Nanobody substitutions against the bacterial toxin RelG

The surface of RelG covered by this nanobody spans several strands, their neighbouring loops and part of a helix, and it mixes hydrophobic side chains with charged ones. All structures and binding effects described here are predicted by computation, and none is measured.

Target sequence: MSYTLIYSEQSLRQLKKLDKAVSTRIRKYLRKIESLEEPRYRGKALSQNLRGFWRYRVGDYRILCEIDDNKLIIVAIDIEHRKKIYKK

Starting nanobody sequence: EVQLVESGGGVVQPGGSLRLSCAASGFTVSEYLMYWYRQAAGIERELIARISQFGIKQYVDSVKGRFTISRDNSENTMYLQMNSLRAEDTGLYYCAKTPSPTSYTDDDLIWGQGTLVTVSS

Predicted structure:
Amino acid sequence: MSYTLIYSEQSLRQLKKLDKAVSTRIRKYLRKIESLEEPRYRGKALSQNLRGFWRYRVGDYRILCEIDDNKLIIVAIDIEHRKKIYKK
Amino acid sequence: EVQLVESGGGVVQPGGSLRLSCAASGFTVSEYLMYWYRQAAGIERELIARISQFGIKQYVDSVKGRFTISRDNSENTMYLQMNSLRAEDTGLYYCAKTPSPTSYTDDDLIWGQGTLVTVSS
């Protein structure tokens, strides 16, 4: 099976705000995921409150994706810095 | 301001069908991650189905092939078509939304009041 990568409007805005080198690394990584017969060979399933989503990592960033096996699409929906979770 | 109102529940025989509606006000359904949950007596609320802003649908295994989640953006309403109903499908059915368009967790969901589905012979 071959999947098609789609970026949400939110993820595109997030990529625009990132340093160009970082944005390029993330895009390149996701194109590799797009080329896999099974995108779930990489990354991890999320559970509990994010059940049904898939997560990839590139450097210090997490990329939240939805994968639709019927439409054969991968939607990159949220791109956040891993350290953004820390709250003082 | 924000409301979710479920309807369409009732009493049905095994093998029957029901269509639940979740009428939304105060927000646009297509901008949020939307859910159906159910709660049987003595059991925690369980996720049944989810539809994302992109129309990507997910179902738990116990309802896969029998239930269909959908939405009608012109009526700002989400639906759950339930076919081949079984006794174990009996429960209170809730629709829910994430608190913001950028939230993707089932933490802090905003819930409707629920609609009762009873499947009995």

Numbering is sequential along each chain and follows no antibody scheme. Each variant is made from, and compared with, the best design so far, called the baseline.

Q: The starting nanobody cannot be placed reliably on RelG, so its CDR3 residue Thr102 has no assignable partners. What does Thr102 to Asp do?

A: The modelled interface improves, and this variant becomes the baseline. Asp102 makes no consistent target contact at this stage, so the contacts do not explain the gain.

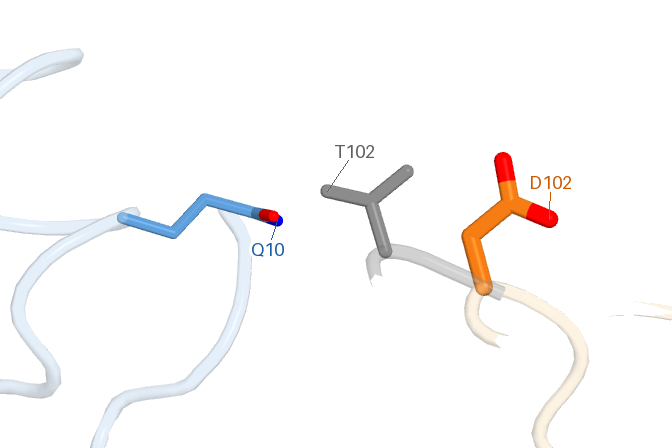
Thr102 to Asp is shown near RelG Gln10, with the old side chain gray, the new one orange and the target blue. Only one of the repeated predictions is pictured each time, with dashes for its possible hydrogen bonds; the description keeps to bonds found in a majority of the models.

Q: Ser52 in the nanobody's CDR2 hydrogen-bonds to RelG Glu66. How does Ser52 to Asp fare?

A: The modelled interface deteriorates sharply, and serine stays. The variant has no dependable placement, plausibly because two neighbouring carboxylates would repel.

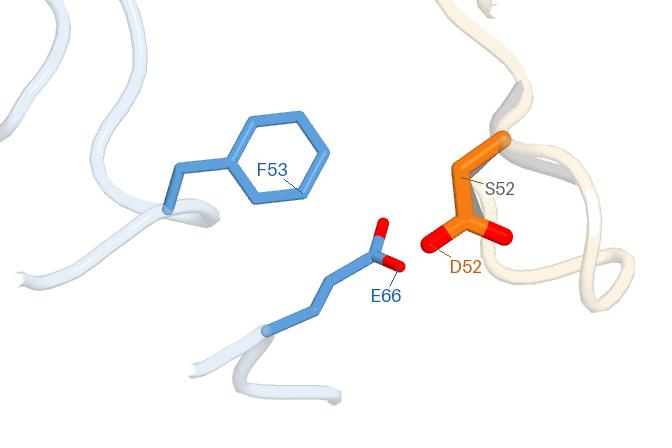
Ser52 to Asp is overlaid on the baseline pose beside RelG Phe53 and Glu66.

Q: What if Ser52 to Lys puts a positive charge on that same partner of RelG Glu66?

A: Again the modelled interface deteriorates greatly, with no reliable pose, and the variant is dropped. Since both charges fail, size or hydrogen-bond geometry probably matters here.

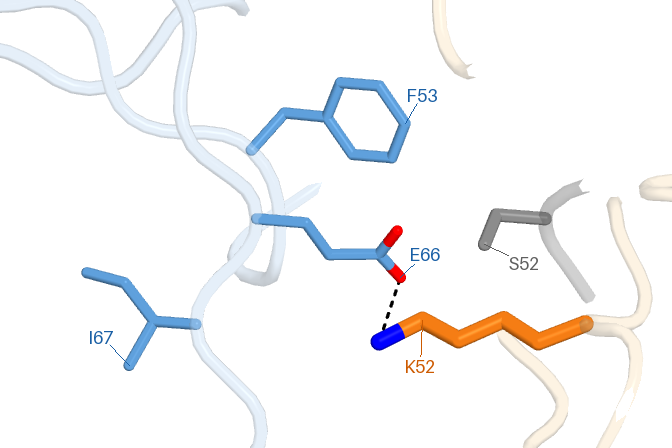
Ser52 to Lys appears with RelG Phe53, Glu66 and Ile67.

Q: Gln58 in CDR2 rests against RelG Leu50 and Gly52 and hydrogen-bonds to the backbone of Ile67. What follows from Gln58 to Arg?

A: The modelled interface deteriorates, so the baseline stands. The pose becomes uncertain, perhaps because a positive charge sits poorly near RelG Arg51.

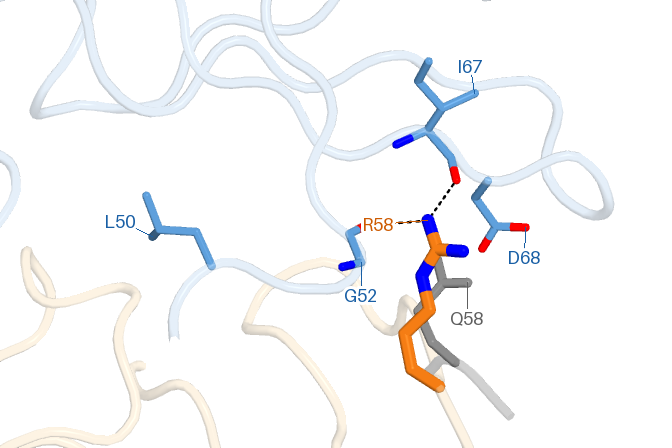
Gln58 to Arg is drawn with RelG Leu50, Gly52, Ile67 and Asp68.

Q: Ser52 to Tyr exchanges the nanobody's small partner for RelG Glu66 for a ring bearing a hydroxyl. What is the effect?

A: The modelled interface deteriorates severely, and tyrosine is rejected. No clear pose emerges, suggesting that a hydroxyl on so large a side chain cannot stand in for serine's.

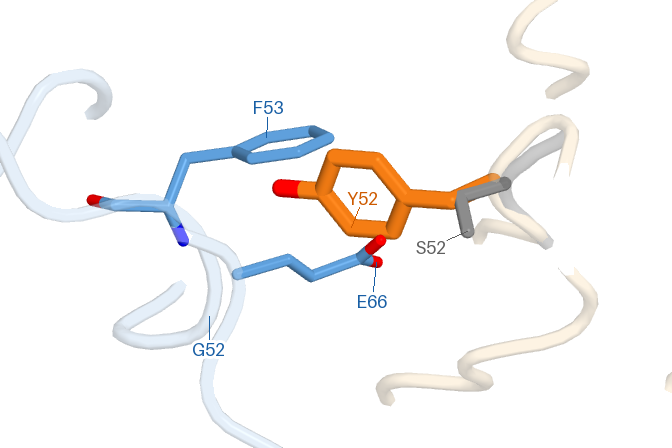
Ser52 to Tyr is overlaid on the baseline pose near RelG Gly52, Phe53 and Glu66.

Q: In CDR2, Ser52 bonds to RelG Glu66, while Ile56 lies against Glu66 and Asp68. What do Ser52 to Arg and Ile56 to His do together?

A: The modelled interface deteriorates steeply, and neither is kept. The variant cannot be placed with confidence. Crowding at position 52 would fit the earlier results, though the histidine may contribute.

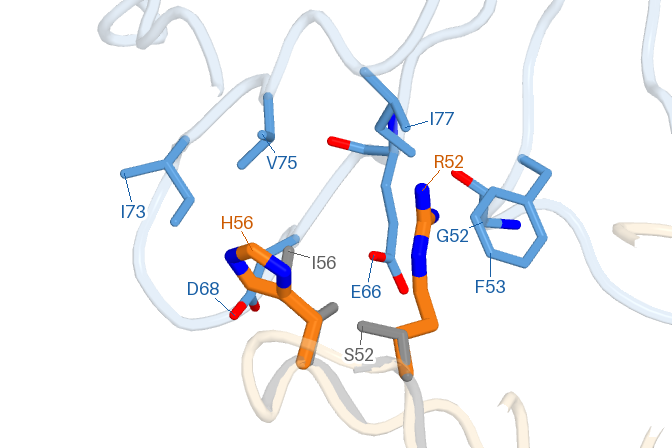
Ser52 to Arg and Ile56 to His are overlaid on the baseline pose near RelG Phe53, Glu66, Asp68 and Ile73.

Q: Phe54 in CDR2 packs against RelG Ser8 and Ile77, and the nanobody's Tyr59 grazes RelG Leu50. How do Phe54 to Ser and Tyr59 to Trp fare?

A: The pair is discarded because the modelled interface deteriorates greatly. There is no trustworthy pose. Lost phenylalanine packing is a likely cause, but the two substitutions are not separated.

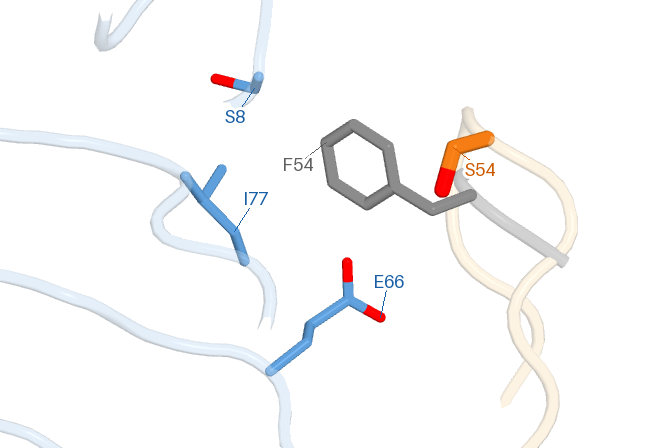
Phe54 to Ser is shown with RelG Ser8, Glu66 and Ile77.

Q: The nanobody's Phe54 meets RelG Ser8 and Ile77, and its Gln58 meets RelG Leu50, Gly52 and Ile67. What comes of Phe54 to His with Gln58 to Ser?

A: The modelled interface deteriorates sharply, leaving the baseline in place. The pose is again unresolved. A more polar ring and a shorter side chain could each give up useful packing.

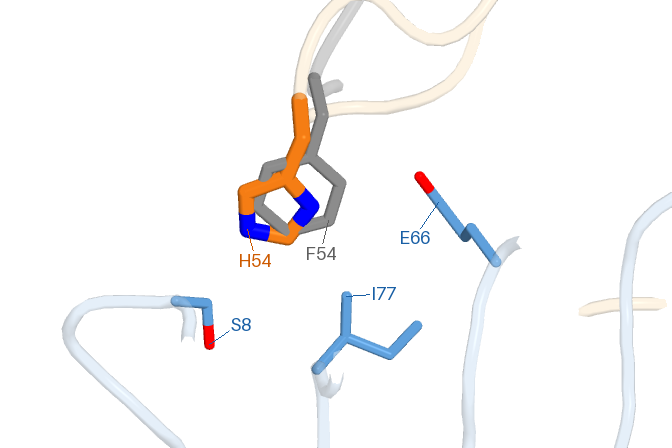
Phe54 to His appears beside RelG Ser8, Glu66 and Ile77.

Q: Phe54 to Met replaces the ring facing RelG Ser8 and Ile77 with a flexible hydrophobic chain. What happens?

A: The modelled interface deteriorates, and phenylalanine stays. The variant lacks a reliable pose, which suggests that the ring's shape matters as well as its hydrophobicity.

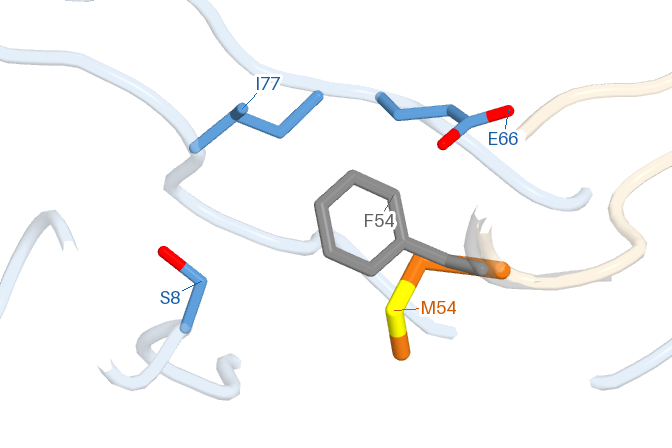
Phe54 to Met is drawn with RelG Ser8, Glu66 and Ile77.

Q: Gln58 in CDR2 contacts RelG Leu50, Gly52 and Ile67, while Asp106 in CDR3 brushes RelG Asn49. What do Gln58 to Tyr and Asp106 to Glu do?

A: The modelled interface improves greatly, and both enter the baseline. Tyr58 lies against RelG Arg51 and Gly52, while Glu106 forms a salt bridge with Arg51 and a backbone-to-backbone hydrogen bond with Asn49.

The pose also shifts. The nanobody's framework Leu47 and CDR2 Arg50 leave RelG Leu50 for Arg51, the first packing against it and the second bonding to its backbone. Its Phe54 gains RelG Ile6, and its Leu33 loses packing against RelG Phe53. An aromatic ring and a longer acid plausibly suit arginine's flat, positive end, but neither substitution can be credited alone.

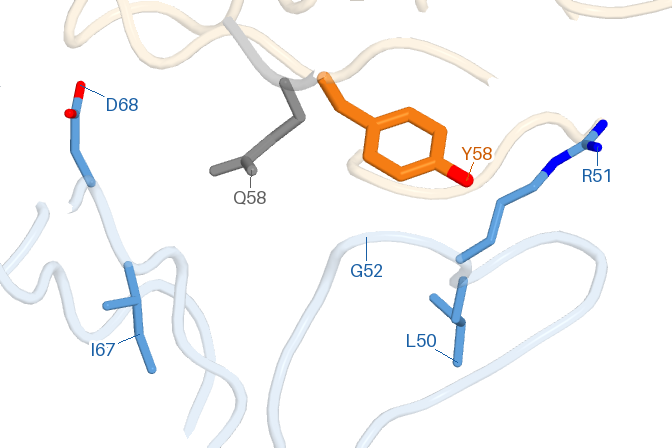
Gln58 to Tyr is shown with RelG Leu50, Arg51, Gly52, Ile67 and Asp68.

Q: In CDR2, Gly55 lightly touches RelG Asp68 and Lys71, and Tyr58 covers RelG Arg51 and Gly52. How do Gly55 to Leu and Tyr58 to Asp fare?

A: The modelled interface deteriorates severely, and both are dropped. Leu55 makes a backbone hydrogen bond to RelG Lys71, and Asp58 forms a salt bridge with RelG Arg51. However, the nanobody loses the Glu106 bridge to Arg51, along with hydrogen bonds from Phe54 to RelG Lys71 and from Asp107 to RelG Asn49. The new acid may simply displace Glu106 while sacrificing the ring's packing.

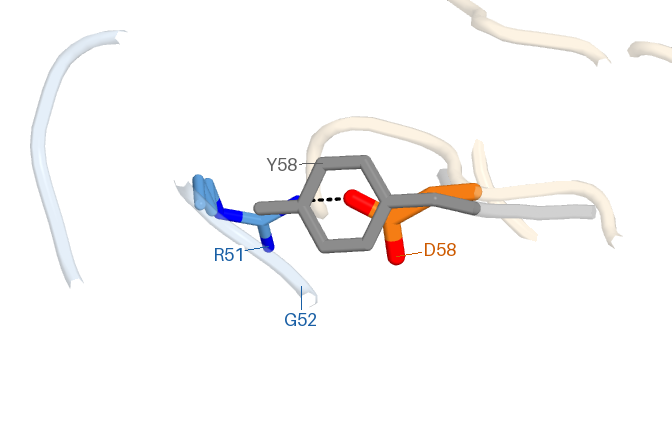
Tyr58 to Asp appears with RelG Arg51 and Gly52.

Q: Leu33 in CDR1 only skims RelG Phe53, and Pro99 in CDR3 has no lasting target contact. What follows from Leu33 to Ile with Pro99 to Ala?

A: The modelled interface improves, and both are carried forward. Contacts at these positions stay as they were, but the nanobody's Tyr104 gains packing against RelG Tyr86 and Lys88. The effect is probably indirect, with either substitution letting CDR3 settle differently.

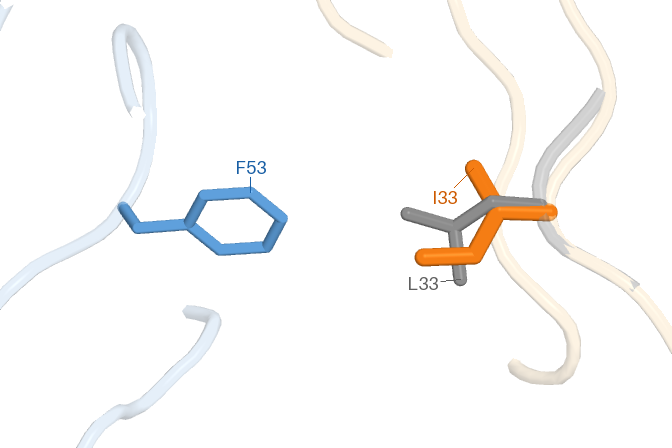
Leu33 to Ile is drawn beside RelG Phe53.

Q: In CDR3, Asp102 now packs against RelG Gln10, makes a backbone hydrogen bond to it and forms a salt bridge with Arg13. Nearby Tyr104 nestles among RelG Leu50, Leu64, Ile77, Asp78, Tyr86 and Lys88, hydrogen-bonding to Asp78 and the Lys88 backbone. What do Asp102 to Gly and Tyr104 to Phe do?

A: The modelled interface deteriorates greatly, so the baseline holds. Gly102 scarcely reaches RelG Gln10 and forms no salt bridge. Phe104 retains most of the packing but loses the bond to RelG Asp78 and its contacts with Lys88. These polar interactions probably matter, though each position's share is unknown.

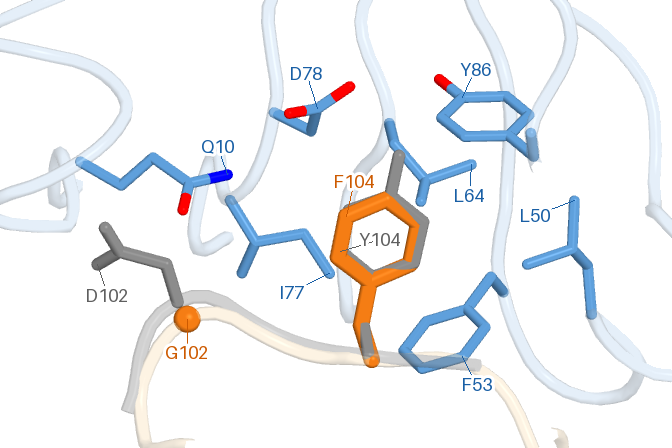
Asp102 to Gly and Tyr104 to Phe are shown with RelG Gln10, Leu50, Leu64, Ile77, Asp78 and Tyr86.

Q: Ile56 in CDR2 sits against RelG Glu66, Asp68 and Ile73. Thr105 in CDR3 packs against RelG Lys88 and hydrogen-bonds to its backbone through both main chain and side chain. What comes of Ile56 to Val with Thr105 to Ile?

A: The modelled interface is about unchanged, and the baseline is retained. Val56 keeps the same partners. Ile105 trades the hydrogen bonds for packing against RelG Asn49, Leu50, Tyr86, Lys87 and Lys88, which may compensate. The nanobody's Tyr104 exchanges packing against RelG Lys88 for Phe53, and its Gly55 loses a backbone bond to RelG Lys71.

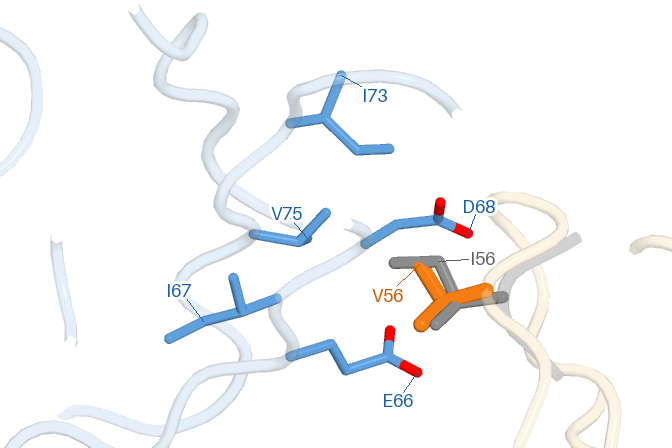
Ile56 to Val appears with RelG Glu66, Ile67, Asp68, Ile73 and Val75.

Q: With the nanobody's Ile56 still against RelG Glu66, Asp68 and Ile73, and its Thr105 against RelG Lys88, how do Ile56 to Phe and Thr105 to Ser fare?

A: Here the modelled interface deteriorates sharply, and neither is adopted. Phe56 adds RelG Val75 to its partners, while Ser105 loses RelG Lys88 and merely brushes Asn49. The nanobody also loses Phe54 packing against RelG Ile6, and backbone bonds from Gly55 to RelG Lys71 and from Asp102 to RelG Gln10. The larger ring may displace CDR2, and serine may pack too little to anchor CDR3.

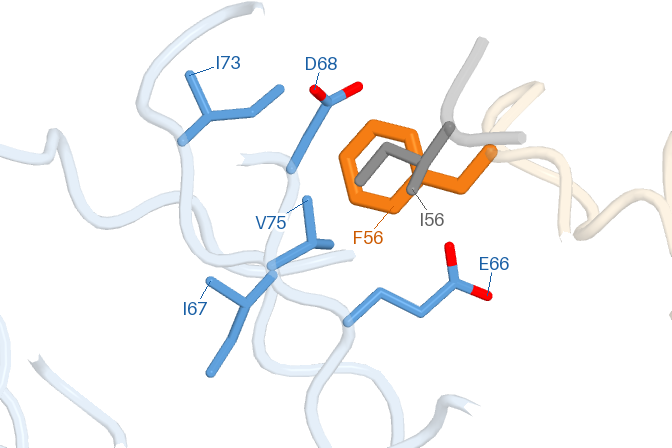
Ile56 to Phe is drawn with RelG Glu66, Ile67, Asp68, Ile73 and Val75.

Q: In CDR3, Asp102 engages RelG Gln10 and Arg13, and Glu106 pairs with RelG Arg51. What is the effect of Asp102 to Thr with Glu106 to Asp?

A: The modelled interface deteriorates steeply, and the variant is set aside. Thr102 packs against RelG Gln10 and Asp106 against RelG Asn49, but both salt bridges vanish. The nanobody's Thr105 gains RelG Leu50, while its Leu47 loses RelG Arg51 and its Phe54 loses RelG Ile6 and Lys71. Missing charge at position 102 and shorter reach at 106 are both plausible causes.

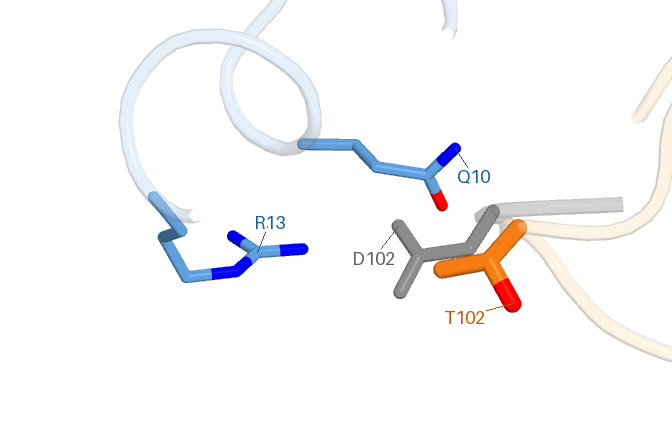
Asp102 to Thr is shown with RelG Gln10 and Arg13.

The best design overall carries Leu33 to Ile, Gln58 to Tyr, Pro99 to Ala, Thr102 to Asp and Asp106 to Glu. Its modelled interface is greatly improved over the start and is predicted with confidence.

Final nanobody sequence: EVQLVESGGGVVQPGGSLRLSCAASGFTVSEYIMYWYRQAAGIERELIARISQFGIKYYVDSVKGRFTISRDNSENTMYLQMNSLRAEDTGLYYCAKTASPDSYTEDDLIWGQGTLVTVSS

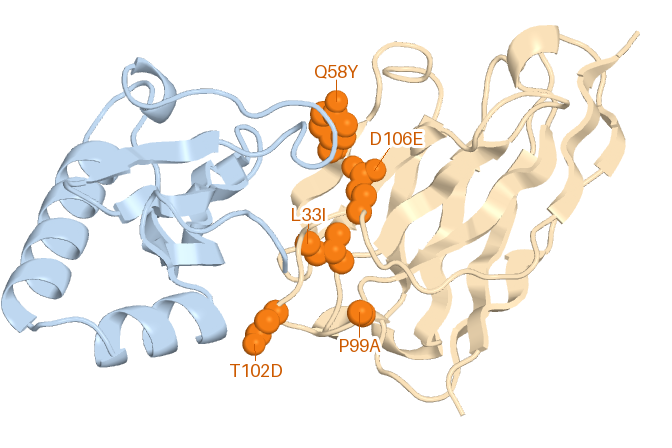
The final complex shows RelG in pale blue and the nanobody in pale orange, with side chains that differ from the start as orange spheres.

In CDR2, the predictions favor a small serine at 52 bonding to RelG Glu66, phenylalanine at 54 against RelG Ile6, Ser8 and Val75, and a modest branched side chain at 56. Glycine at 55 adds a backbone bond to RelG Lys71. Around RelG Arg51, they favor the nanobody's Leu47, Arg50, Tyr58 and Glu106 together.

Elsewhere in CDR3, they favor aspartate at 102 facing RelG Arg13, tyrosine at 104 combining hydrophobic packing with a bond to RelG Asp78, and a branched residue at 105 against RelG Lys88. The nanobody's Ile33 and Ala99, tested only as a pair, appear to help indirectly. The predictions disfavor charge or bulk at 52, replacing the phenylalanine at 54, and arginine at 58. Paired substitutions also caution against a large ring at 56, aspartate at 58, and removing or shortening the acids that reach RelG's arginines.